Target, the replication initiation protein from Campylobacter: MENSVKEEKLEYLLKEIVSILEDHIKQNNELLDYGKKLKFERKYAYKFYEIFCDMLLNFRYVNFFNNEELYRKLEIPKSMQYTSKLLKSVIKPSLAEINAKTLFLARYKIDKNKKRILFIVDTKKTILTDREILRKIINAIKNSKDKQ

Starting binder, a 71-residue minibinder: MKMDFDEIDEMLKKVEAFSREYFEKKIEKIGNSTTLEEAEKKLNSLLEAFEIMKELYELVREFLDEDDDDE

Predicted structure:
């Protein structure tokens, strides 16, 4: 007789968990659509915004990009394909505009030895983060067990 | 105990499998569960993946903070 009540609780809990996780996954398209409406002034800023949105969609808050990979993705002219130019004319101005105009707080560090750049992407306010999703899910499970 | 780029690289390899596709499949499997115990086991595996990615994020934040003088 208690089985039907337990099955209703299971169905409710699963629906809540799935809904929370699905909302977290849908962030990228909304961020990309928002970015298309922004008027970025720096030549490479929109492309970096797309890169950071793709990272967030894949739950990748930290990533390396090789210098050569950035030259290709950003279509950087060969006359600008060296580290100081990439940093001063491309990365610094693009990230400054992204950090000023969007919810992203992007930082970087150069690995000169391997000719790659480490990026970390954070947000100024909580977008439904994996920590908050984790906390909500754990609490939902605990509440289901405690009501017995 | 400074973290370096090689240590970050090793941690990124640990999370390489945790793509959007991985999480979408995990969510589908959780939704297909027939018991609460089954759902909890699948959810714990998913939560472990999130915790690993969070640990990497926090360590990289500390790494970037430690050496900002030479930028």
């Amino acid at each position: 007789m208690e089985n039907s009540v337990k099955e209703e609780k299971l169905e409710y809990l699963l629906k809540e968990i799935v809904s929370i996780l699905e909302d977290h996954i849908k962030q990228n398209n909304e961020l990309l659509d928002y970015g298309k409406k922004l008027k970025f002034e720096r030549k490479y800023a929109y492309k970096f915004y797309e890169i950071f949105c793709d990272m967030l969609l894949n739950f990748r808050y930290v990533n390396f990009f090789n210098n050569e990979e950035l030259y290709r993705k950003l279509e950087i002219p060969k006359s600008m394909q060296y580290t100081s130019k990439l940093l001063k004319s491309v990365i610094k101005p693009s990230l400054a505009e992204i950090n000023a105009k969007t919810l992203f707080l992007a930082r970087y560090k150069i690995d000169k030895n391997k000719k790659r750049i480490l990026f970390i992407v954070d947000t100024k306010k909580t977008i439904l983060t994996d920590r908050e999703i984790l906390r909500k899910i754990i609490n939902a499970i605990k509440n289901s067990k405690d009501k017995q | 105990m400074k973290m370096d780029f090689d240590e970050i690289d090793e941690m990124l390899k640990k999370v390489e499998a945790f793509s959007r596709e991985y999480f979408e499949k995990k969510i589908e499997k959780i939704g297909n569960s027939t018991t609460l115990e089954e759902a909890e086991k699948k959810l714990n595996s998913l939560l472990e993946a999130f915790e690993i990615m969070k640990e990497l994020y926090e360590l990289v934040r500390e790494f970037l903070d430690e050496d900002d003088d030479d930028e």

All structures and binding effects described here were computed, not measured.

Round 1 tested F5E/M53W against the starting binder, the initial reference. Binder Phe5 lay against target Phe64, Lys109, Ile110, Asp111 and Leu118, and binder Met53 against target Phe59. The pair was predicted to disfavor binding strongly and was dropped. The variant could not be placed reliably on the target. A charge in a largely nonpolar patch or the bulk of tryptophan could have been responsible.

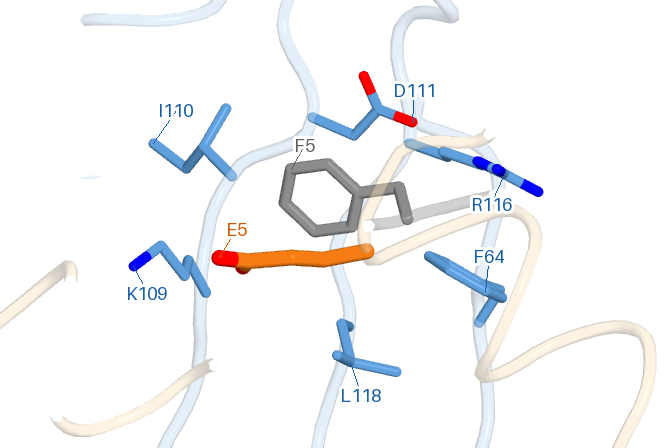
F5E laid onto the earlier pose near target Phe64, Lys109 and Leu118, with the old side chain gray, the new one orange and target residues blue. Throughout, dashed lines are the polar contacts of just the one model drawn; the text counts only contacts that most of the models share.

Round 2 introduced L36K/E51A in the third helix. Binder Leu36 contacted target Leu10, while binder Glu51 only grazed target Leu134. The variant showed a predicted loss in affinity and was set aside. Lys36 reached target Lys6, Glu7 and Leu10 and hydrogen-bonded to the Asn3 backbone, but binder Leu47 lost target Ile138 and binder Tyr57 lost target Tyr61. The lost packing may have outweighed the new bond.

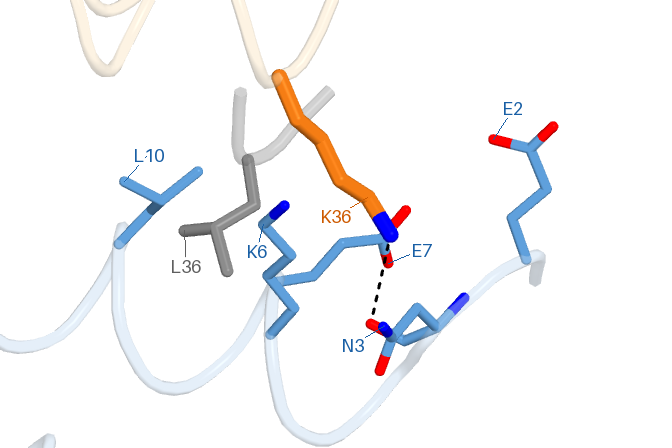
L36K near target Asn3, Lys6, Glu7 and Leu10, with the old binder laid onto the new pose.

Round 3 tried E40G, at a binder glutamate that formed a salt bridge with target Lys145. Modelled binding held steady, and the reference stayed. Glycine made no lasting contact, suggesting that the bridge contributed little.

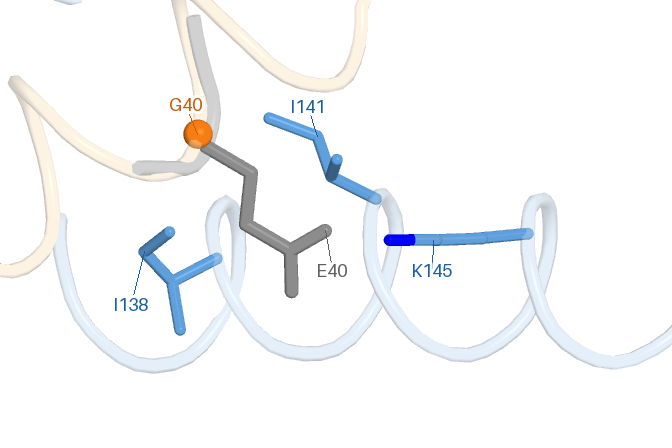
E40G beside target Ile138, Ile141 and Lys145.

Round 4 made F23S in the second helix, where binder Phe23 rested on target Phe59. Computed target engagement was comparable to the reference, which was retained. Serine only brushed target Ile25, but binder Tyr22 picked up target Leu21 and Phe59, perhaps substituting for the missing ring.

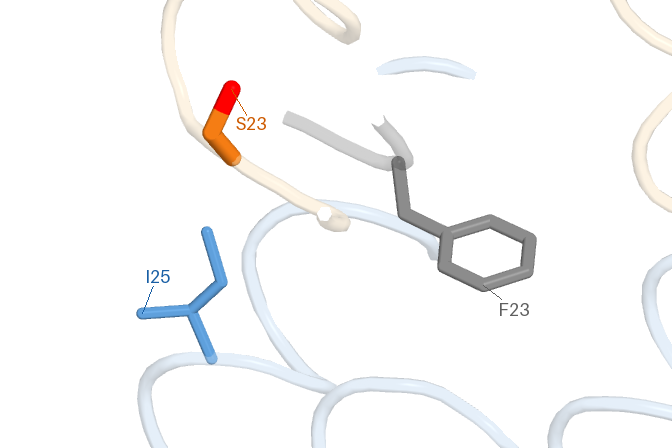
F23S near target Ile25, with the old binder laid onto the new pose.

Round 5 combined M53T/Y57W. Binder Met53 touched target Phe59; binder Tyr57 lay against target Tyr61, Ile120 and Asp122 and hydrogen-bonded to the aspartate. The variant showed reduced predicted binding and was discarded. Thr53 touched target Phe59 and Tyr61, and Trp57 added target Val62 and Arg131 but lost the hydrogen bond. Binder Ile27 and Leu43 also lost target Leu21 and Ile17, respectively, so the pair may have disturbed the wider fit.

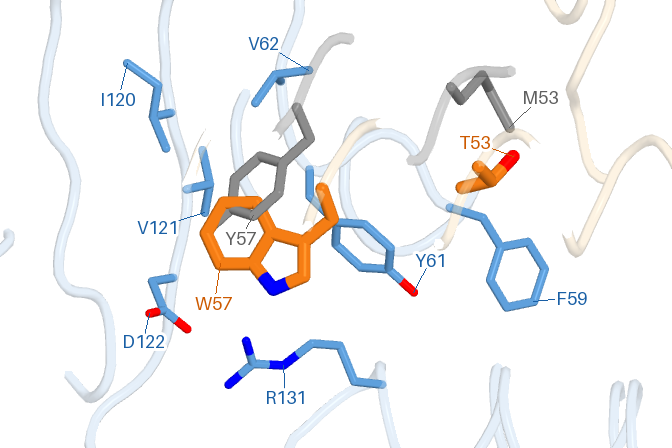
M53T/Y57W among target Phe59, Tyr61, Ile120, Asp122 and Arg131.

Round 6 tested E58Q, at a binder glutamate just within reach of target Arg131. The mutation was predicted to disfavor binding and was not kept. Glutamine had no stable partner. So small a contact change explained little, though longer-range attraction to the arginine may have mattered.

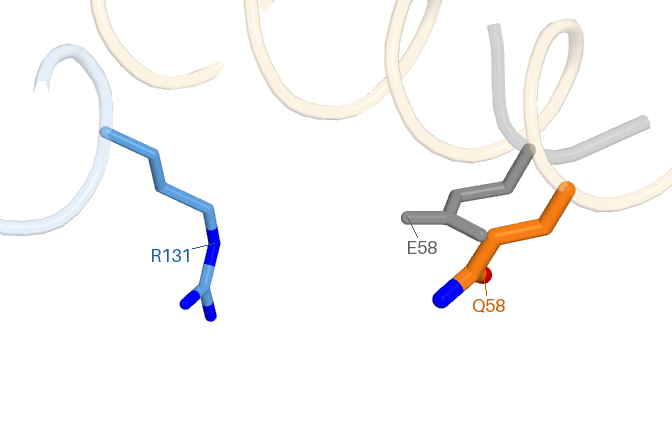
E58Q near target Arg131.

Round 7 reversed a charge with E40R, at the binder's salt bridge to target Lys145. Predicted affinity was on a par with the reference, which stood. Arginine only skimmed target Ile141 and Lys145, and binder Tyr57 lost its hydrogen bond to target Asp122. As with glycine, the bridge appeared dispensable.

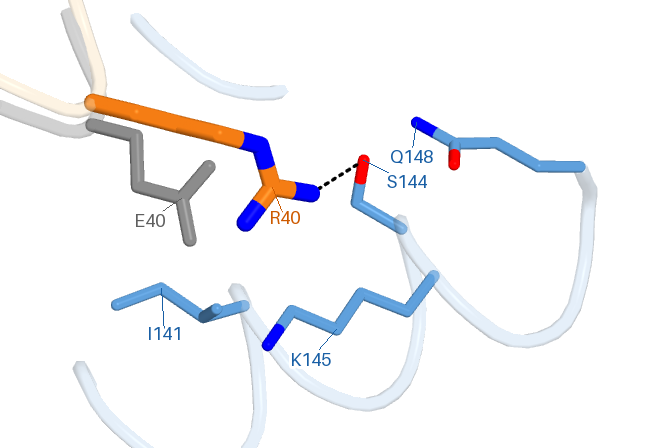
E40R near target Ile141, Ser144, Lys145 and Gln148.

Round 8 introduced R61K. Binder Arg61 touched target Ile120 and paired with target Asp122, but also sat near the positive target Arg107. Computed binding held steady, leaving the reference unchanged. Lysine kept only the Ile120 contact, so the lost attraction and the relieved repulsion may have cancelled.

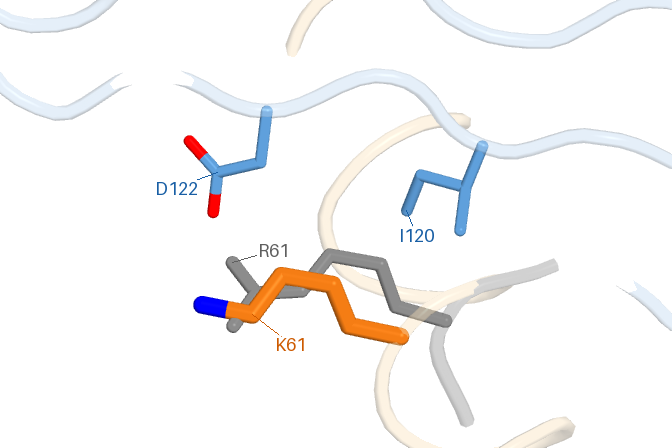
R61K beside target Ile120 and Asp122.

Round 9 made L64F near the end of the third helix, where binder Leu64 lay on the target strand residues Arg107, Tyr108, Lys109 and Ile120. Predicted engagement improved, and the variant became the reference. The new phenylalanine kept those partners and added target Leu118. Its broad ring probably covered the sheet's nonpolar surface more fully, although contacts also shifted elsewhere.

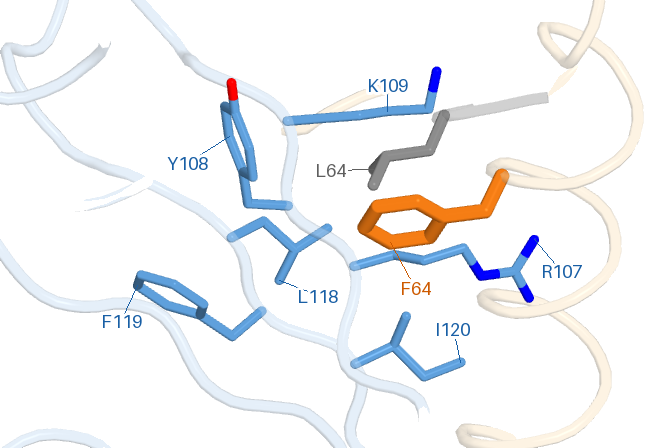
L64F against target Arg107, Tyr108, Lys109, Leu118 and Ile120.

Round 10 paired E24H/E40N. In the new reference, binder Glu24 grazed target Ile25 and binder Glu40 formed a salt bridge with target Lys6. The variant showed unchanged modelled binding and was not adopted. His24 settled against target Leu21, while Asn40 had no consistent partner, in keeping with the earlier tolerance at that position.

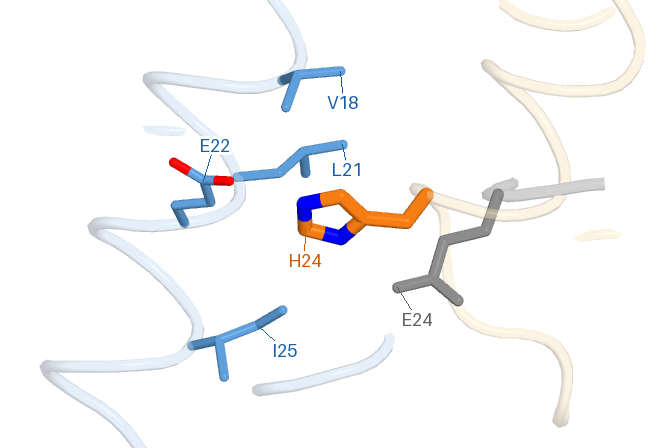
E24H near target Val18, Leu21, Glu22 and Ile25.

Round 11 tested D67W in the binder's acidic tail, where Asp67 formed a salt bridge with target Lys109. Its predicted influence on binding was neutral, and the reference remained. Tryptophan made only glancing contact with the lysine, suggesting that this edge needed neither the charge nor a large ring.

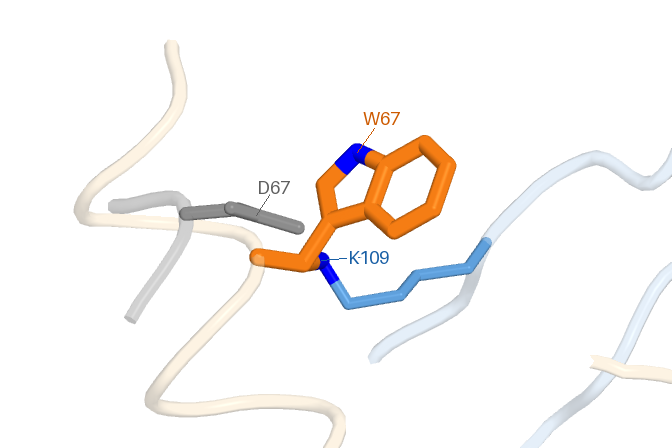
D67W beside target Lys109.

Round 12 introduced L36W/L43N. Binder Leu36 now touched target Asn3, Lys6 and Glu7, and binder Leu43 touched target Ile141. Computed affinity fell relative to the reference, and the pair was dropped. Trp36 shifted to target Lys9, Leu10 and Ser144, while Asn43 stayed on Ile141. A polar amide against isoleucine was a plausible cost, but the tryptophan's share could not be separated.

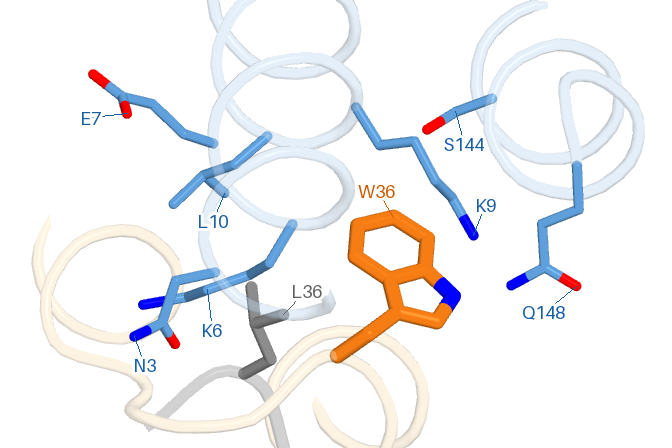
L36W near target Lys6, Lys9, Leu10 and Ser144.

Round 13 tried R20N. Binder Arg20 lay along target Ile25 and Leu57 and made a backbone hydrogen bond to target Asn58. Predicted binding held steady, so the reference stayed. Asparagine kept the bond and gave up the packing, implying that arginine's side chain offered little net benefit.

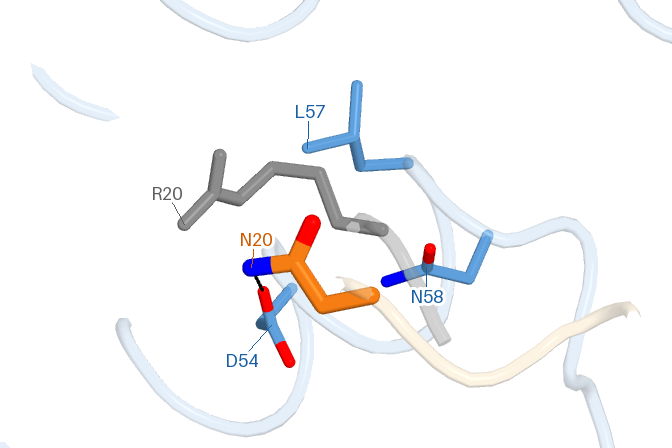
R20N near target Asp54, Leu57 and Asn58, with the old binder laid onto the new pose.

Round 14 made S19A, in the loop between the first two helices, where binder Ser19 scarcely reached target Asn58. Modelled engagement was sharply reduced, and the mutation was discarded. Alanine had no lasting contact, binder Val15 and Phe18 lost their backbone hydrogen bonds to target Arg60, and binder Arg20 lost target Ile25. The serine hydroxyl may have held the loop in shape, mattering more than its own target contact suggested.

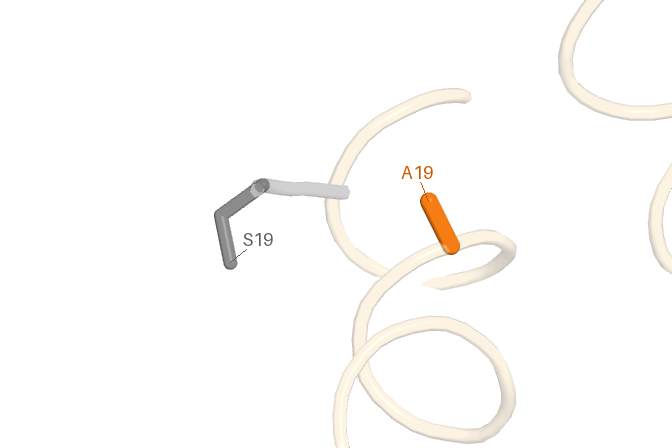
S19A with the old binder laid onto the new pose and no target residue close enough to draw.

Round 15 combined E16D/K54E. Binder Glu16, in the same loop, made a backbone hydrogen bond to target Arg60; binder Lys54, in the third helix, had no regular partner. The variant showed improved predicted binding and became the reference. Asp16 only brushed Arg60, but Glu54 formed salt bridges with target Arg131 and Arg135, and binder Glu58 now paired with Arg131. Matching this positive patch was the likely benefit, though neither mutation was tested alone.

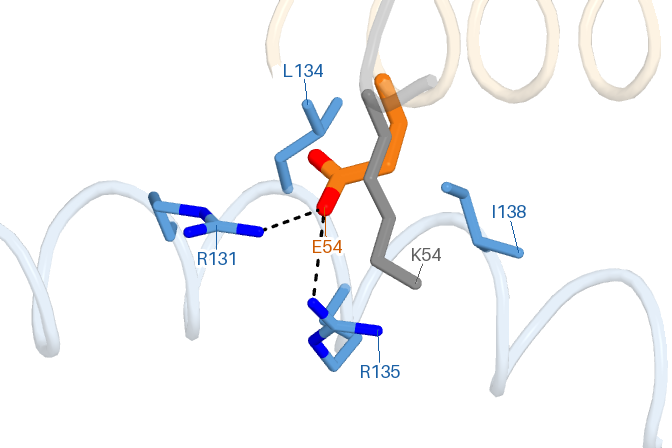
K54E near target Arg131, Leu134, Arg135 and Ile138.

Round 16 tested R20M/F50P. Binder Arg20 touched target Leu21, Ile25 and Leu57 and hydrogen-bonded to the Leu21 backbone; binder Phe50 lay on target Leu134, Ile137 and Ile138. The pair was predicted to favor binding and became the reference. Met20 contacted target Leu21, His24, Ile25 and Phe59, with a backbone bond to Asn58. Pro50 kept only Ile138, while binder Phe18 gained target Phe59 and Leu134. Methionine plausibly suited this nonpolar surface, and proline, though usually disruptive in a helix, may have made room for Phe18. Their separate effects were unresolved.

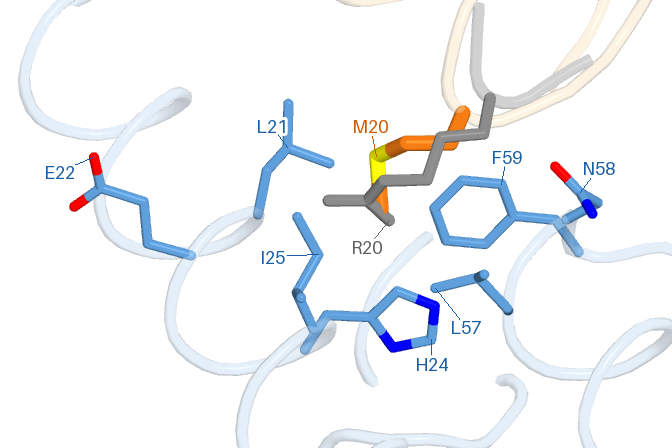
R20M among target Leu21, His24, Ile25, Asn58 and Phe59.

Round 17 introduced T35S/V60A. Binder Thr35, in a loop, had no persistent target contact, and binder Val60 touched target Val62. Predicted affinity matched the reference, which was retained. Ser35 likewise had no partner and Ala60 still reached Val62, so the smaller side chains apparently sufficed.

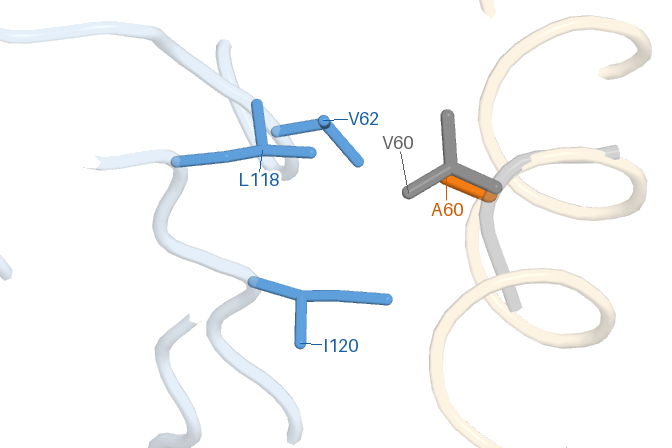
V60A near target Val62, Leu118 and Ile120.

The best design was the round 16 variant, carrying E16D/R20M/F50P/K54E/L64F. It was predicted to bind far better than the starting binder, with a confidently modelled interface.

Its sequence: MKMDFDEIDEMLKKVDAFSMEYFEKKIEKIGNSTTLEEAEKKLNSLLEAPEIMEELYELVREFFDEDDDDE

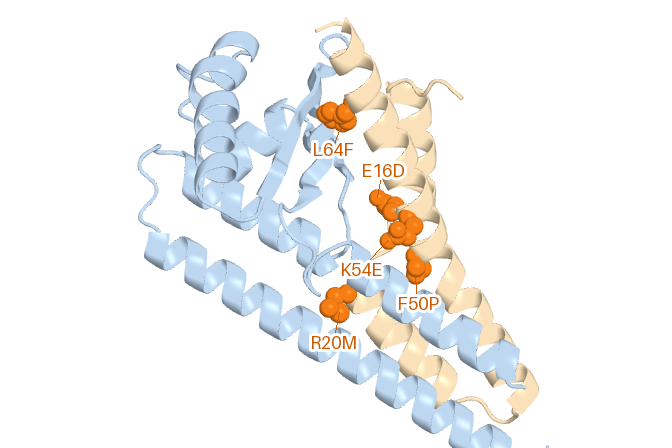
The final complex, with the target pale blue, the binder pale orange and side chains that differ from the start as orange spheres.

Overall, the predictions favored nonpolar coverage of the target's sheet and helices. On the sheet, binder Phe5, Ile8 and Leu12 covered target Phe64, while binder Tyr57 and Phe64 lay on target Ile120, with phenylalanine preferred to leucine at binder position 64. Binder Phe18, Met20 and Phe23 gathered around target Phe59, and binder Leu43 and Leu47 met target Ile141. The predictions also favored acidic residues at binder positions 54 and 58, facing target Arg131 and Arg135, and serine at 19, in the loop whose backbone bonded to target Arg60.

Binder positions 23, 24, 35, 40, 60, 61 and 67 tolerated the substitutions tried, and the salt bridges from 40, 61 and 67 appeared expendable. The clearest changes to avoid were alanine at binder position 19 and removal of the charge at 58. The predictions also argued against charged or polar replacements at binder positions 5, 36, 43 and 53, and tryptophan at 36, 53 or 57, although these were tested only in pairs.